Scientist: A valine on a strand of our target, bacterial gamma-glutamylcyclotransferase, meets this 72-residue minibinder through both backbone pairing and packing.

The target sequence is MTSNLLFVNGTLMRGLALHANLDGAEFIEEARTAPAYRIHSIGDVHPGMYRAPEGGISVPGEIYRVPDDVWSRVEAGEPPGLYRGPVSLDDGRVVPGILYPQELAQGHPDISATSARER

The starting binder is EDIYVVPKSPEALEAIQDEELFNKLWKVIEKAAEEGKDEEEEVEENGIRFKLKKEPVEKNGKKHYKVTVERL

In silico complex, binder last:
């Protein structure tokens, strides 16, 4: 079985019980996005991270190896708006991660400055 | 073995930002890695042509595949 890599921002781990339910997934490494992302707190329930090449920051997170069955379980339980997509890392790699449309994030608190300071 | 995708240029990076295209391309990369192919491969997804170069690499004593993506 070929396992998928998944970048999960640190705020997502606190905000989604389903991402905390990564049983069967293997922690690979700590990582940060390229300085091209913004992140908001969506209804104080989960983060919403999107790519913003201008004015973006580097979001800290973790990379997991997620078997297909775990991947399907995470996807089925994701709140509306969250989707899998490409995430650029600060070392030039691109891996799958959890993204959120910028237009849906508007009107929710921008927590990018706080996220950028996390270790 | 882990697979790490590296866009060769800003054009390649921008082209793979589309969720559907990225997910399709990722599966092609995974299959090529499973089959052990080491050479360049040209693929077309959503009307965009890419050149994939897969290189086995070692980082911290662990083997993985670096896949460079070039937009043609």
């Amino acid at each position: 079985m070929t396992s998928n890599l998944l970048f999960v921002n640190g705020t997502l781990m606190r905000g989604l019980a389903l991402h905390a339910n990564l049983d069967g997934a293997e922690f690979i490494e700590e990582a940060r996005t390229a300085p091209a992302y913004r992140i908001h707190s969506i209804g104080d329930v989960h983060p919403g991270m999107y790519r913003a090449p201008e004015g973006g920051i580097s979001v800290p997170g973790e990379i997991y190896r997620v078997p297909d069955d775990v991947w399907s379980r995470v996807e089925a339980g994701e709140p509306p708006g969250l989707y899998r997509g490409p995430v650029s890392l600060d070392d030039g790699r691109v891996v799958p991660g959890i993204l959120y449309p910028q237009e849906l994030a508007q009107g929710h608190p921008d927590i990018s400055a706080t996220s950028a300071r996390e270790r | 073995e882990d697979i790490y995708v590296v866009p060769k240029s800003p054009e390649a990076l921008e082209a793979i930002q589309d969720e559907e295209l990225f997910n399709k391309l990722w599966k092609v990369i995974e299959k090529a890695a499973e089959e052990g192919k080491d050479e360049e491969e040209e693929v077309e997804e959503n009307g965009i042509r890419f050149k994939l170069k897969k290189e086995p690499v070692e980082k911290n004593g662990k083997k993985h595949y670096k896949v460079t993506v070039e937009r043609l």

Colleague: That is target Val94, which pairs with binder Val5 and touches binder Pro7, Ile16 and Phe22. All the structures and binding effects we discuss are computed, not measured.

Scientist: Does Asp2Ala + Tyr4Asn in the binder improve binding?

Colleague: No, it's predicted to be roughly neutral, so the start remains the running best. Loop residue 2 loses its salt bridge to target Arg65, and both positions release target Leu5. Binder Trp26 picks up that leucine, perhaps compensating.

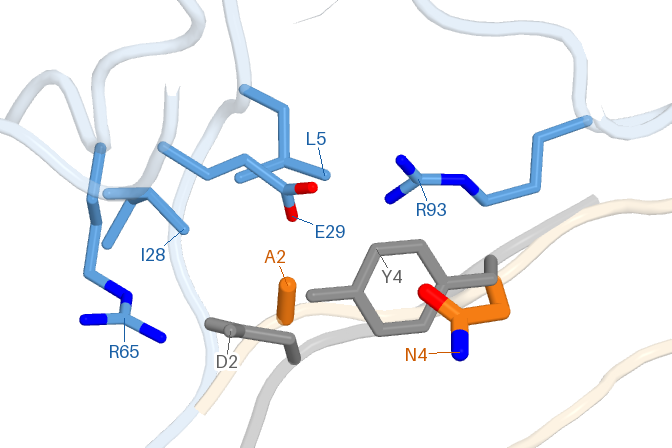
Asp2Ala + Tyr4Asn near target Leu5, Arg65 and Arg93, with old side chains gray, new ones orange and target residues blue. Only one of the repeated predictions is pictured each time, with dashes for its possible hydrogen bonds; the text goes by what most predictions agree on, which may be fewer bonds.

Scientist: What is the net effect of Ile3Ala + Glu14Asp + Glu19Asp + Lys59Arg?

Colleague: A predicted gain, making this the running best. On strand 3, Lys59 has no steady contact, whereas arginine bridges to target Glu29 and Asp91, despite nearby target Arg93. Binder Asp19 adds a hydrogen bond to target Tyr83, position 14 loses its bridge to target Arg51, and position 3 stays peripheral. Arginine's broad charged group may help, but no swap is isolated.

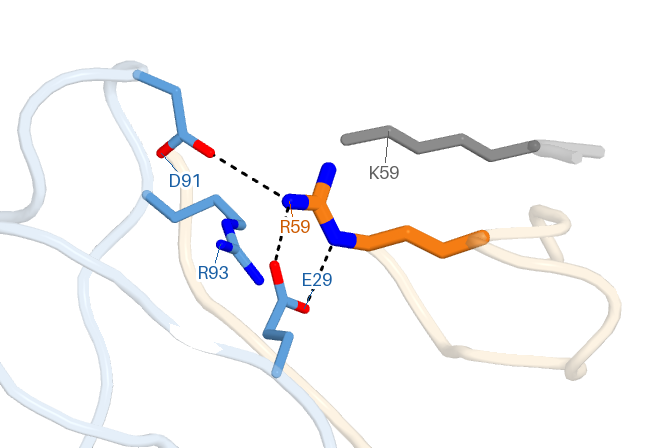
Lys59Arg beside target Glu29, Asp91 and Arg93.

Scientist: Briefly, how does Ile16Leu + Gln17Glu + Phe22Asn change binding?

Colleague: It sharply erodes predicted binding and is dropped. Binder Phe22, on helix 2, covers target Gly85, Pro86, Val94 and Pro96, while small, polar asparagine only grazes Pro86. Binder Leu16 also loosens from Val94. The lost nonpolar cover probably outweighs binder Glu17's new salt bridge to target Arg51.

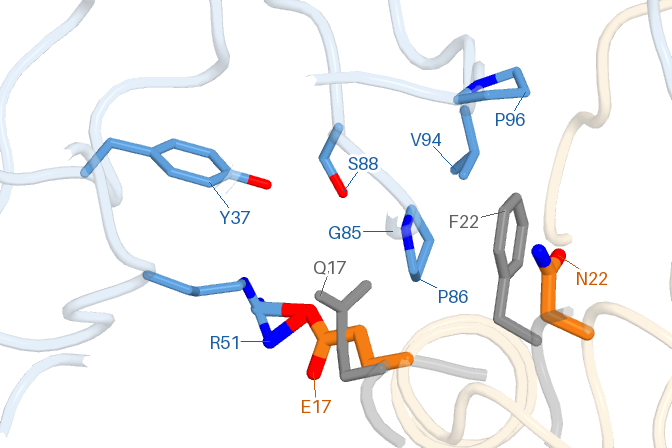
Gln17Glu + Phe22Asn near target Arg51, Pro86 and Val94.

Scientist: Imagine the running best with only Glu1Lys + Pro7Phe changed. How would affinity compare?

Colleague: Predicted affinity is lower, so neither stays. Binder Lys1 has no steady contact. Phenylalanine keeps proline's contact with target Val94, but binder Val5 and Asp2 lose packing, suggesting that the bulky ring disturbs strand 1.

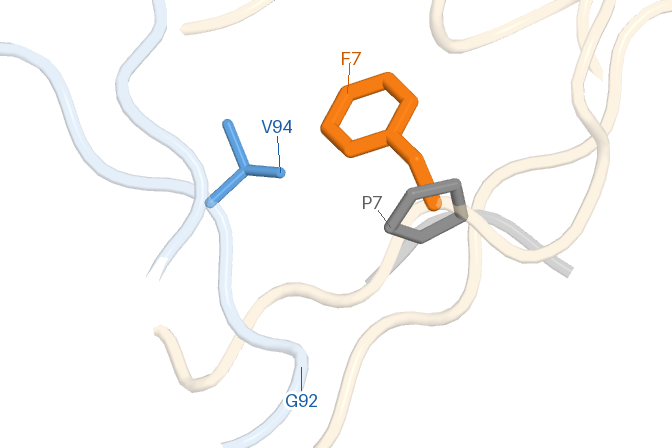
Pro7Phe beside target Gly92 and Val94.

Scientist: True or false: Leu13Phe + Phe22Gln + Ala33Lys would boost affinity.

Colleague: False; predicted affinity falls steeply, and the step is discarded. No reliable pose emerges. Binder positions 13 and 33 have little or no contact beforehand, so trading the Phe22 ring for a polar amide is the likeliest cause.

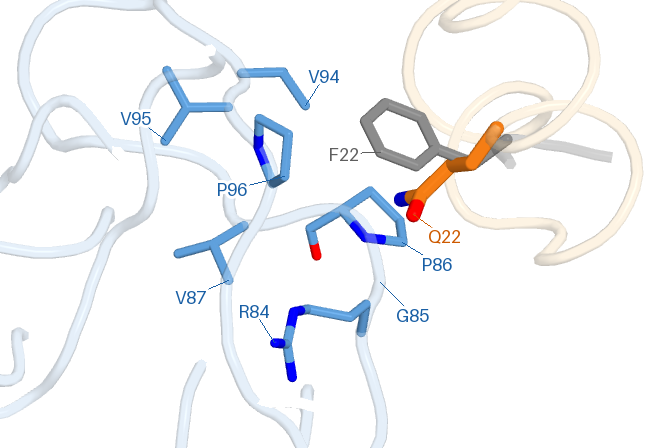
Phe22Gln, overlaid on the earlier design's pose, near target Pro86, Val94 and Pro96.

Scientist: Does Asp2His + Tyr4Gly + Gln17Trp + Glu30Ile improve binding, or is it a liability?

Colleague: It's a large predicted liability, so we leave it. Position 2 loses its bridge to target Arg65, position 4 leaves target Arg93, and positions 17 and 30 lose hydrogen bonds to target Arg51 and Asn4. Tryptophan's new contact with target Pro86 and Val94 apparently cannot compensate.

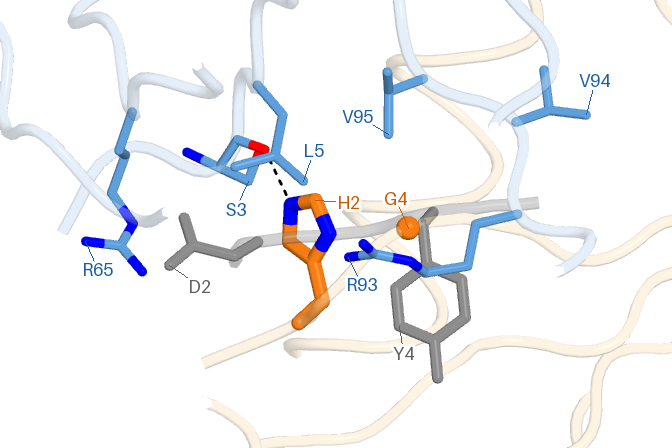
Asp2His + Tyr4Gly near target Leu5, Arg65 and Arg93.

Scientist: Does Phe22Tyr + Arg59Glu improve binding?

Colleague: No, predicted binding is far worse, and the pair is dropped. The binder cannot be placed with confidence. Tyrosine may bring a hydroxyl into the nonpolar patch, and glutamate may repel target Glu29 and Asp91; either could be responsible.

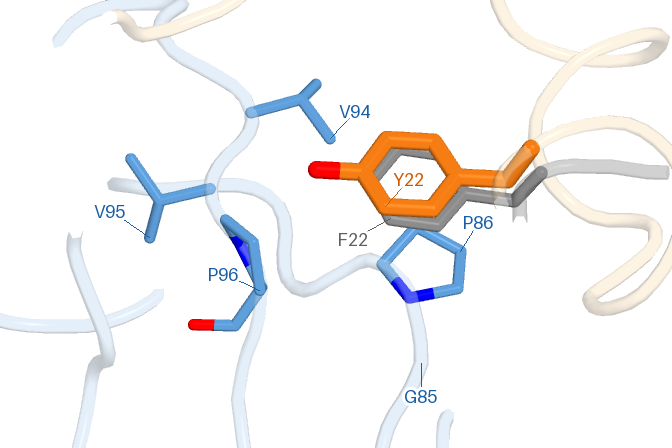
Phe22Tyr near target Pro86, Val94 and Pro96.

Scientist: What is the net effect of Val5Leu + Asp19Trp?

Colleague: Essentially none is predicted, so the running best stands. Leucine preserves the backbone bond to target Val94. Tryptophan trades the hydrogen bond to target Tyr83 for contact with target Arg84, Gly85, Pro86 and Pro96, plausibly an even exchange.

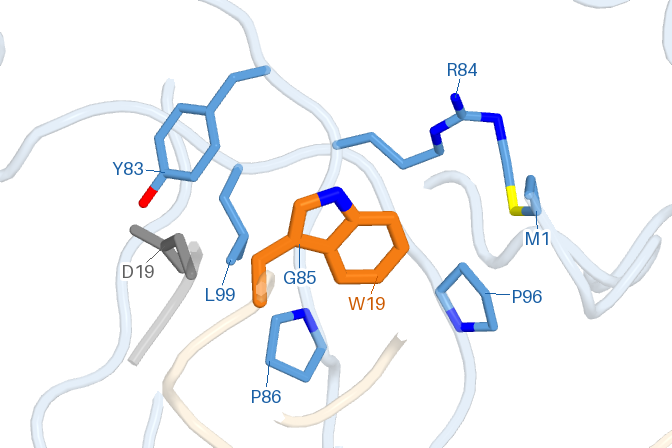
Asp19Trp near target Tyr83, Arg84 and Pro86.

Scientist: How does Asp2Pro + Val5Leu + Lys62Arg change binding?

Colleague: It boosts predicted binding, and all three carry forward. On strand 4, Arg62 keeps lysine's bridge to target Glu26 and also rests against target Ile28. Proline retains target Leu5 but gives up the bridge to target Arg65, while binder Leu5 keeps its backbone bond. Extra packing or a stiffer loop could explain the gain.

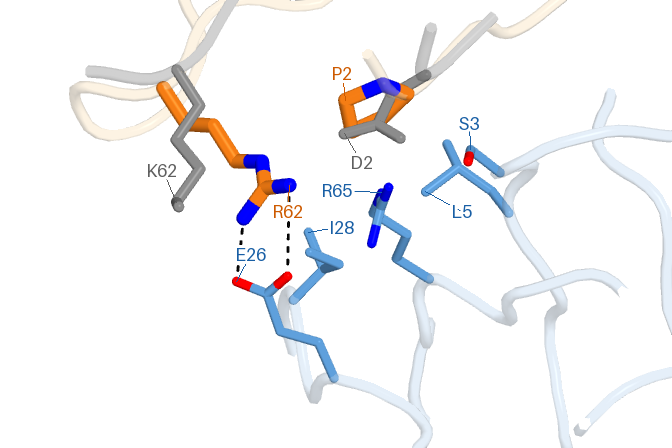
Asp2Pro + Lys62Arg near target Leu5, Glu26, Ile28 and Arg65.

Scientist: Suppose only Glu1Leu + Trp26Met differs from that design. How would affinity compare?

Colleague: Predicted affinity is higher, giving a new running best. On helix 2, Trp26 touches target Met1, whereas methionine lies against target Pro96. Its flexible chain may fit that patch better. Position 1 goes from grazing target Ser3 to no steady contact, though it could contribute indirectly.

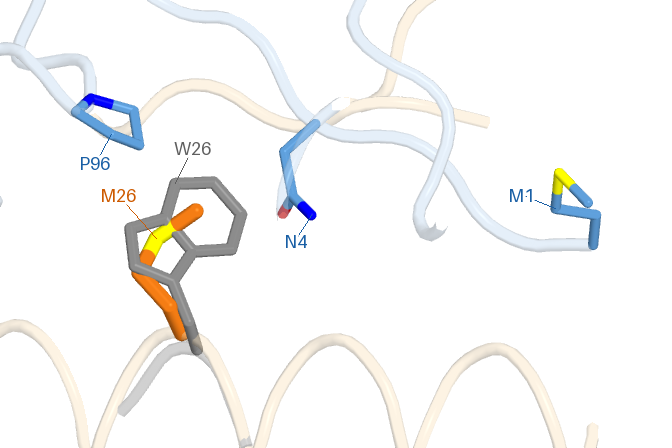
Trp26Met near target Met1, Asn4 and Pro96.

Scientist: True or false: Asp19Val + Glu30Gln would raise affinity.

Colleague: False; computed affinity stays level, and neither is kept. Valine touches target Tyr83 and Gly85 without aspartate's hydrogen bond. Glutamine moves position 30's hydrogen bond from target Thr2 to Asn4 and removes a like charge near target Asp68. These changes may cancel.

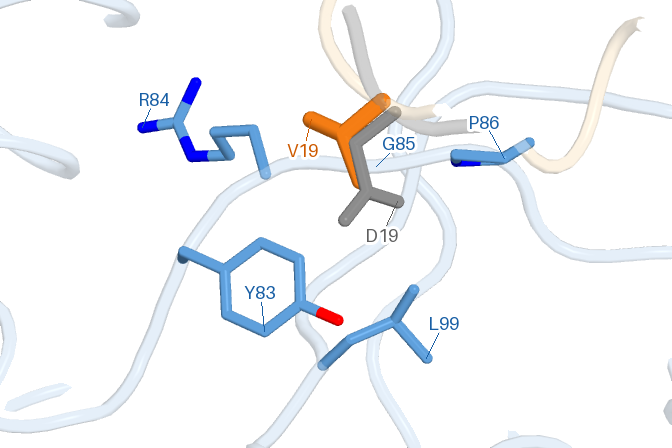
Asp19Val near target Tyr83 and Gly85.

Scientist: Is Arg59Lys + His64Leu an improvement or a liability?

Colleague: Neither; it's predicted neutral and isn't adopted. Lysine holds the bridge to target Glu29 but loses Asp91, and position 64, on strand 4, loosens from target Leu5. Keeping the positive charge at 59 may be enough here.

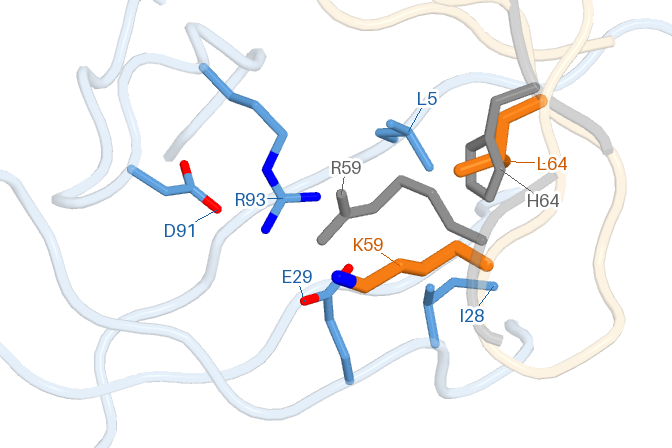
Arg59Lys + His64Leu near target Leu5, Glu29 and Asp91.

Scientist: Does Val6Asn + Ile16Val + Asp19Tyr + Arg59Glu improve binding?

Colleague: No, it worsens predicted binding and is set aside. Position 6 stays peripheral, position 16 still touches target Val94, and position 19 meets target Tyr83 without its hydrogen bond. Binder Glu59 loses both salt bridges and faces target Glu29, making charge reversal the leading suspect.

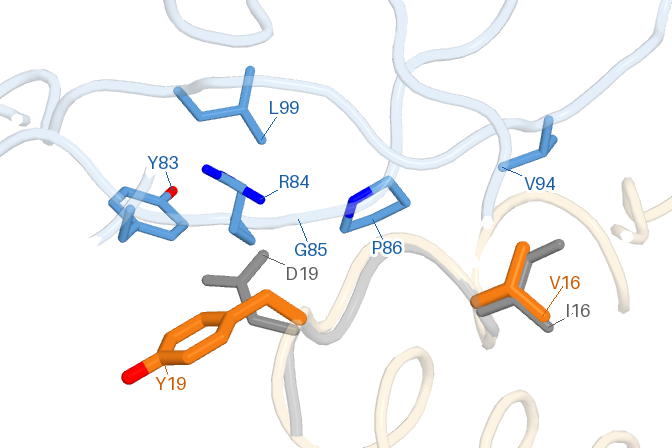
Ile16Val + Asp19Tyr near target Tyr83 and Val94.

Scientist: What is the net effect of Leu5Met + Ile16Tyr + Phe22Leu?

Colleague: A large predicted loss, so none stays. Binder Met5 and Tyr16 both touch target Val94, but Leu22 no longer reaches target Gly85 or Pro96. Binder Pro7 and Gln17 also lose contacts. Reduced cover at 22 or crowding at 16 could be responsible.

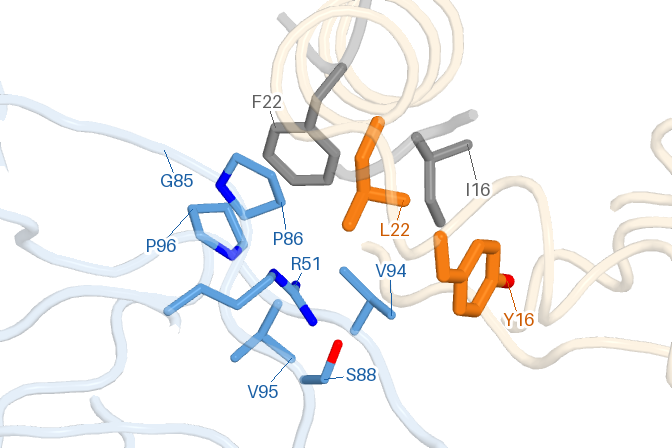
Ile16Tyr + Phe22Leu near target Gly85, Val94 and Pro96.

Scientist: What does Pro2Gln + Phe22Met do?

Colleague: It greatly erodes modelled binding and is rejected. Glutamine releases target Asn4 and Leu5. Methionine reaches most of the ring's patch but misses target Gly85, and binder Gln17 and Asp19 lose hydrogen bonds. Nonpolar character alone may not replace a flat ring.

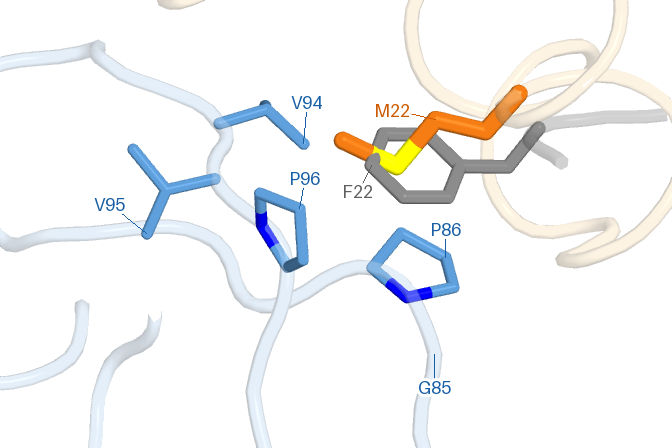
Phe22Met near target Gly85, Pro86 and Val94.

Scientist: Imagine just Pro7Ala + Glu30Ile + Arg62Ala. How would affinity compare?

Colleague: Predicted affinity is comparable, leaving the running best unchanged. Position 7 releases target Val94, position 62 releases target Glu26 and Ile28, and isoleucine touches target Thr2 without a hydrogen bond. Less repulsion from target Asp68 may help, but the contacts don't fully explain this tolerance.

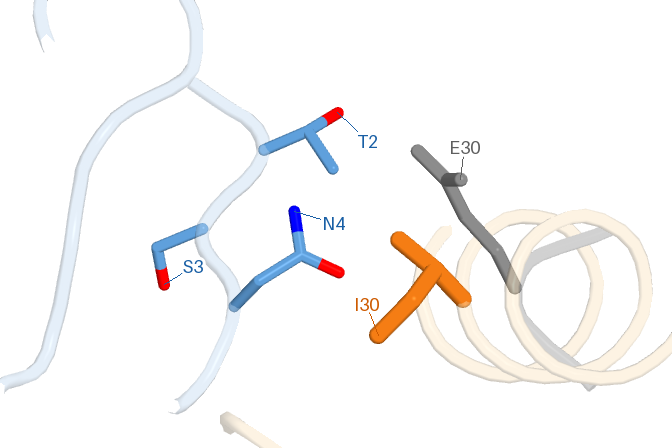
Glu30Ile beside target Thr2, Ser3 and Asn4.

Scientist: True or false: Leu5Gln + Ile16Trp + Phe22Val + Glu30Asn would boost affinity.

Colleague: False; expected affinity drops sharply, and the step is discarded. There is no trustworthy pose to inspect. Binder positions 5, 16 and 22 all meet target Val94 beforehand, so changing their size or polarity together may break up that cluster.

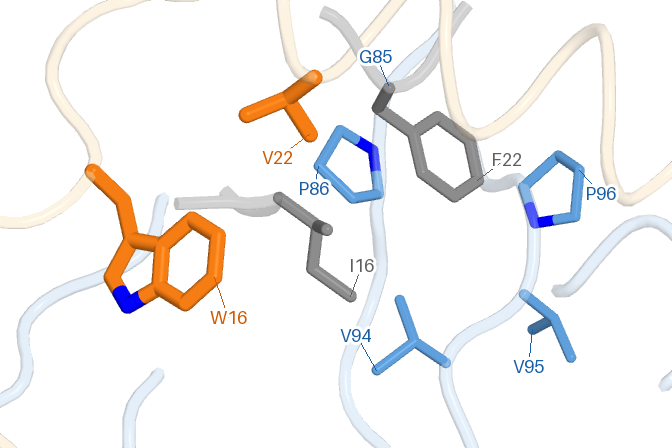
Ile16Trp + Phe22Val, overlaid on the earlier design's pose, near target Pro86, Val94 and Pro96.

Scientist: Does Leu5Met + Phe22Met + Glu30Asp help, or is it a liability?

Colleague: It's a predicted liability and isn't kept. Position 5 retains its backbone bond, but position 22 leaves target Val94, position 30 loses its hydrogen bond to target Thr2, and binder Met26 leaves target Pro96. Poorer cover of the nonpolar patch is a plausible cause.

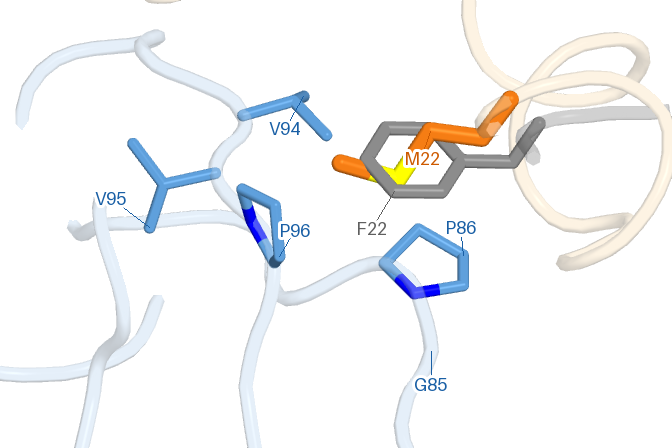
Phe22Met beside target Pro86, Val94 and Pro96.

Scientist: Which design is best overall?

Colleague: The one carrying Glu1Leu + Asp2Pro + Ile3Ala + Val5Leu + Glu14Asp + Glu19Asp + Trp26Met + Lys59Arg + Lys62Arg. It is predicted to bind far better than the start, with a confidently modelled interface.

Its sequence is LPAYLVPKSPEALDAIQDDELFNKLMKVIEKAAEEGKDEEEEVEENGIRFKLKKEPVERNGRKHYKVTVERL

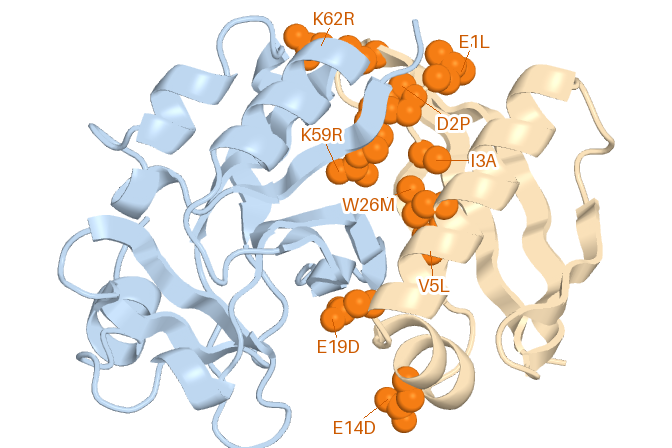
The final complex, with the target pale blue, the binder pale orange and side chains that differ from the start as orange spheres.

Scientist: So what does this target want from a binder?

Colleague: The predictions favor phenylalanine at binder position 22, spanning target Gly85, Pro86, Val94 and Pro96. Around it belong nonpolar Ile16 and Met26, with position 5 pairing its backbone to target Val94. They also favor a positive side chain at 59, facing target Glu29 and Asp91. Binder Pro2 and Arg62 arrive together in a gain, although the contacts at 62 appear dispensable, and positions 19 and 30 tolerate several chemistries.

They argue against an acid at 59 and, more tentatively, bulky rings at 7 or 16. Above all, they discourage replacing Phe22: it never changes alone, but every step that changes it lowers predicted binding.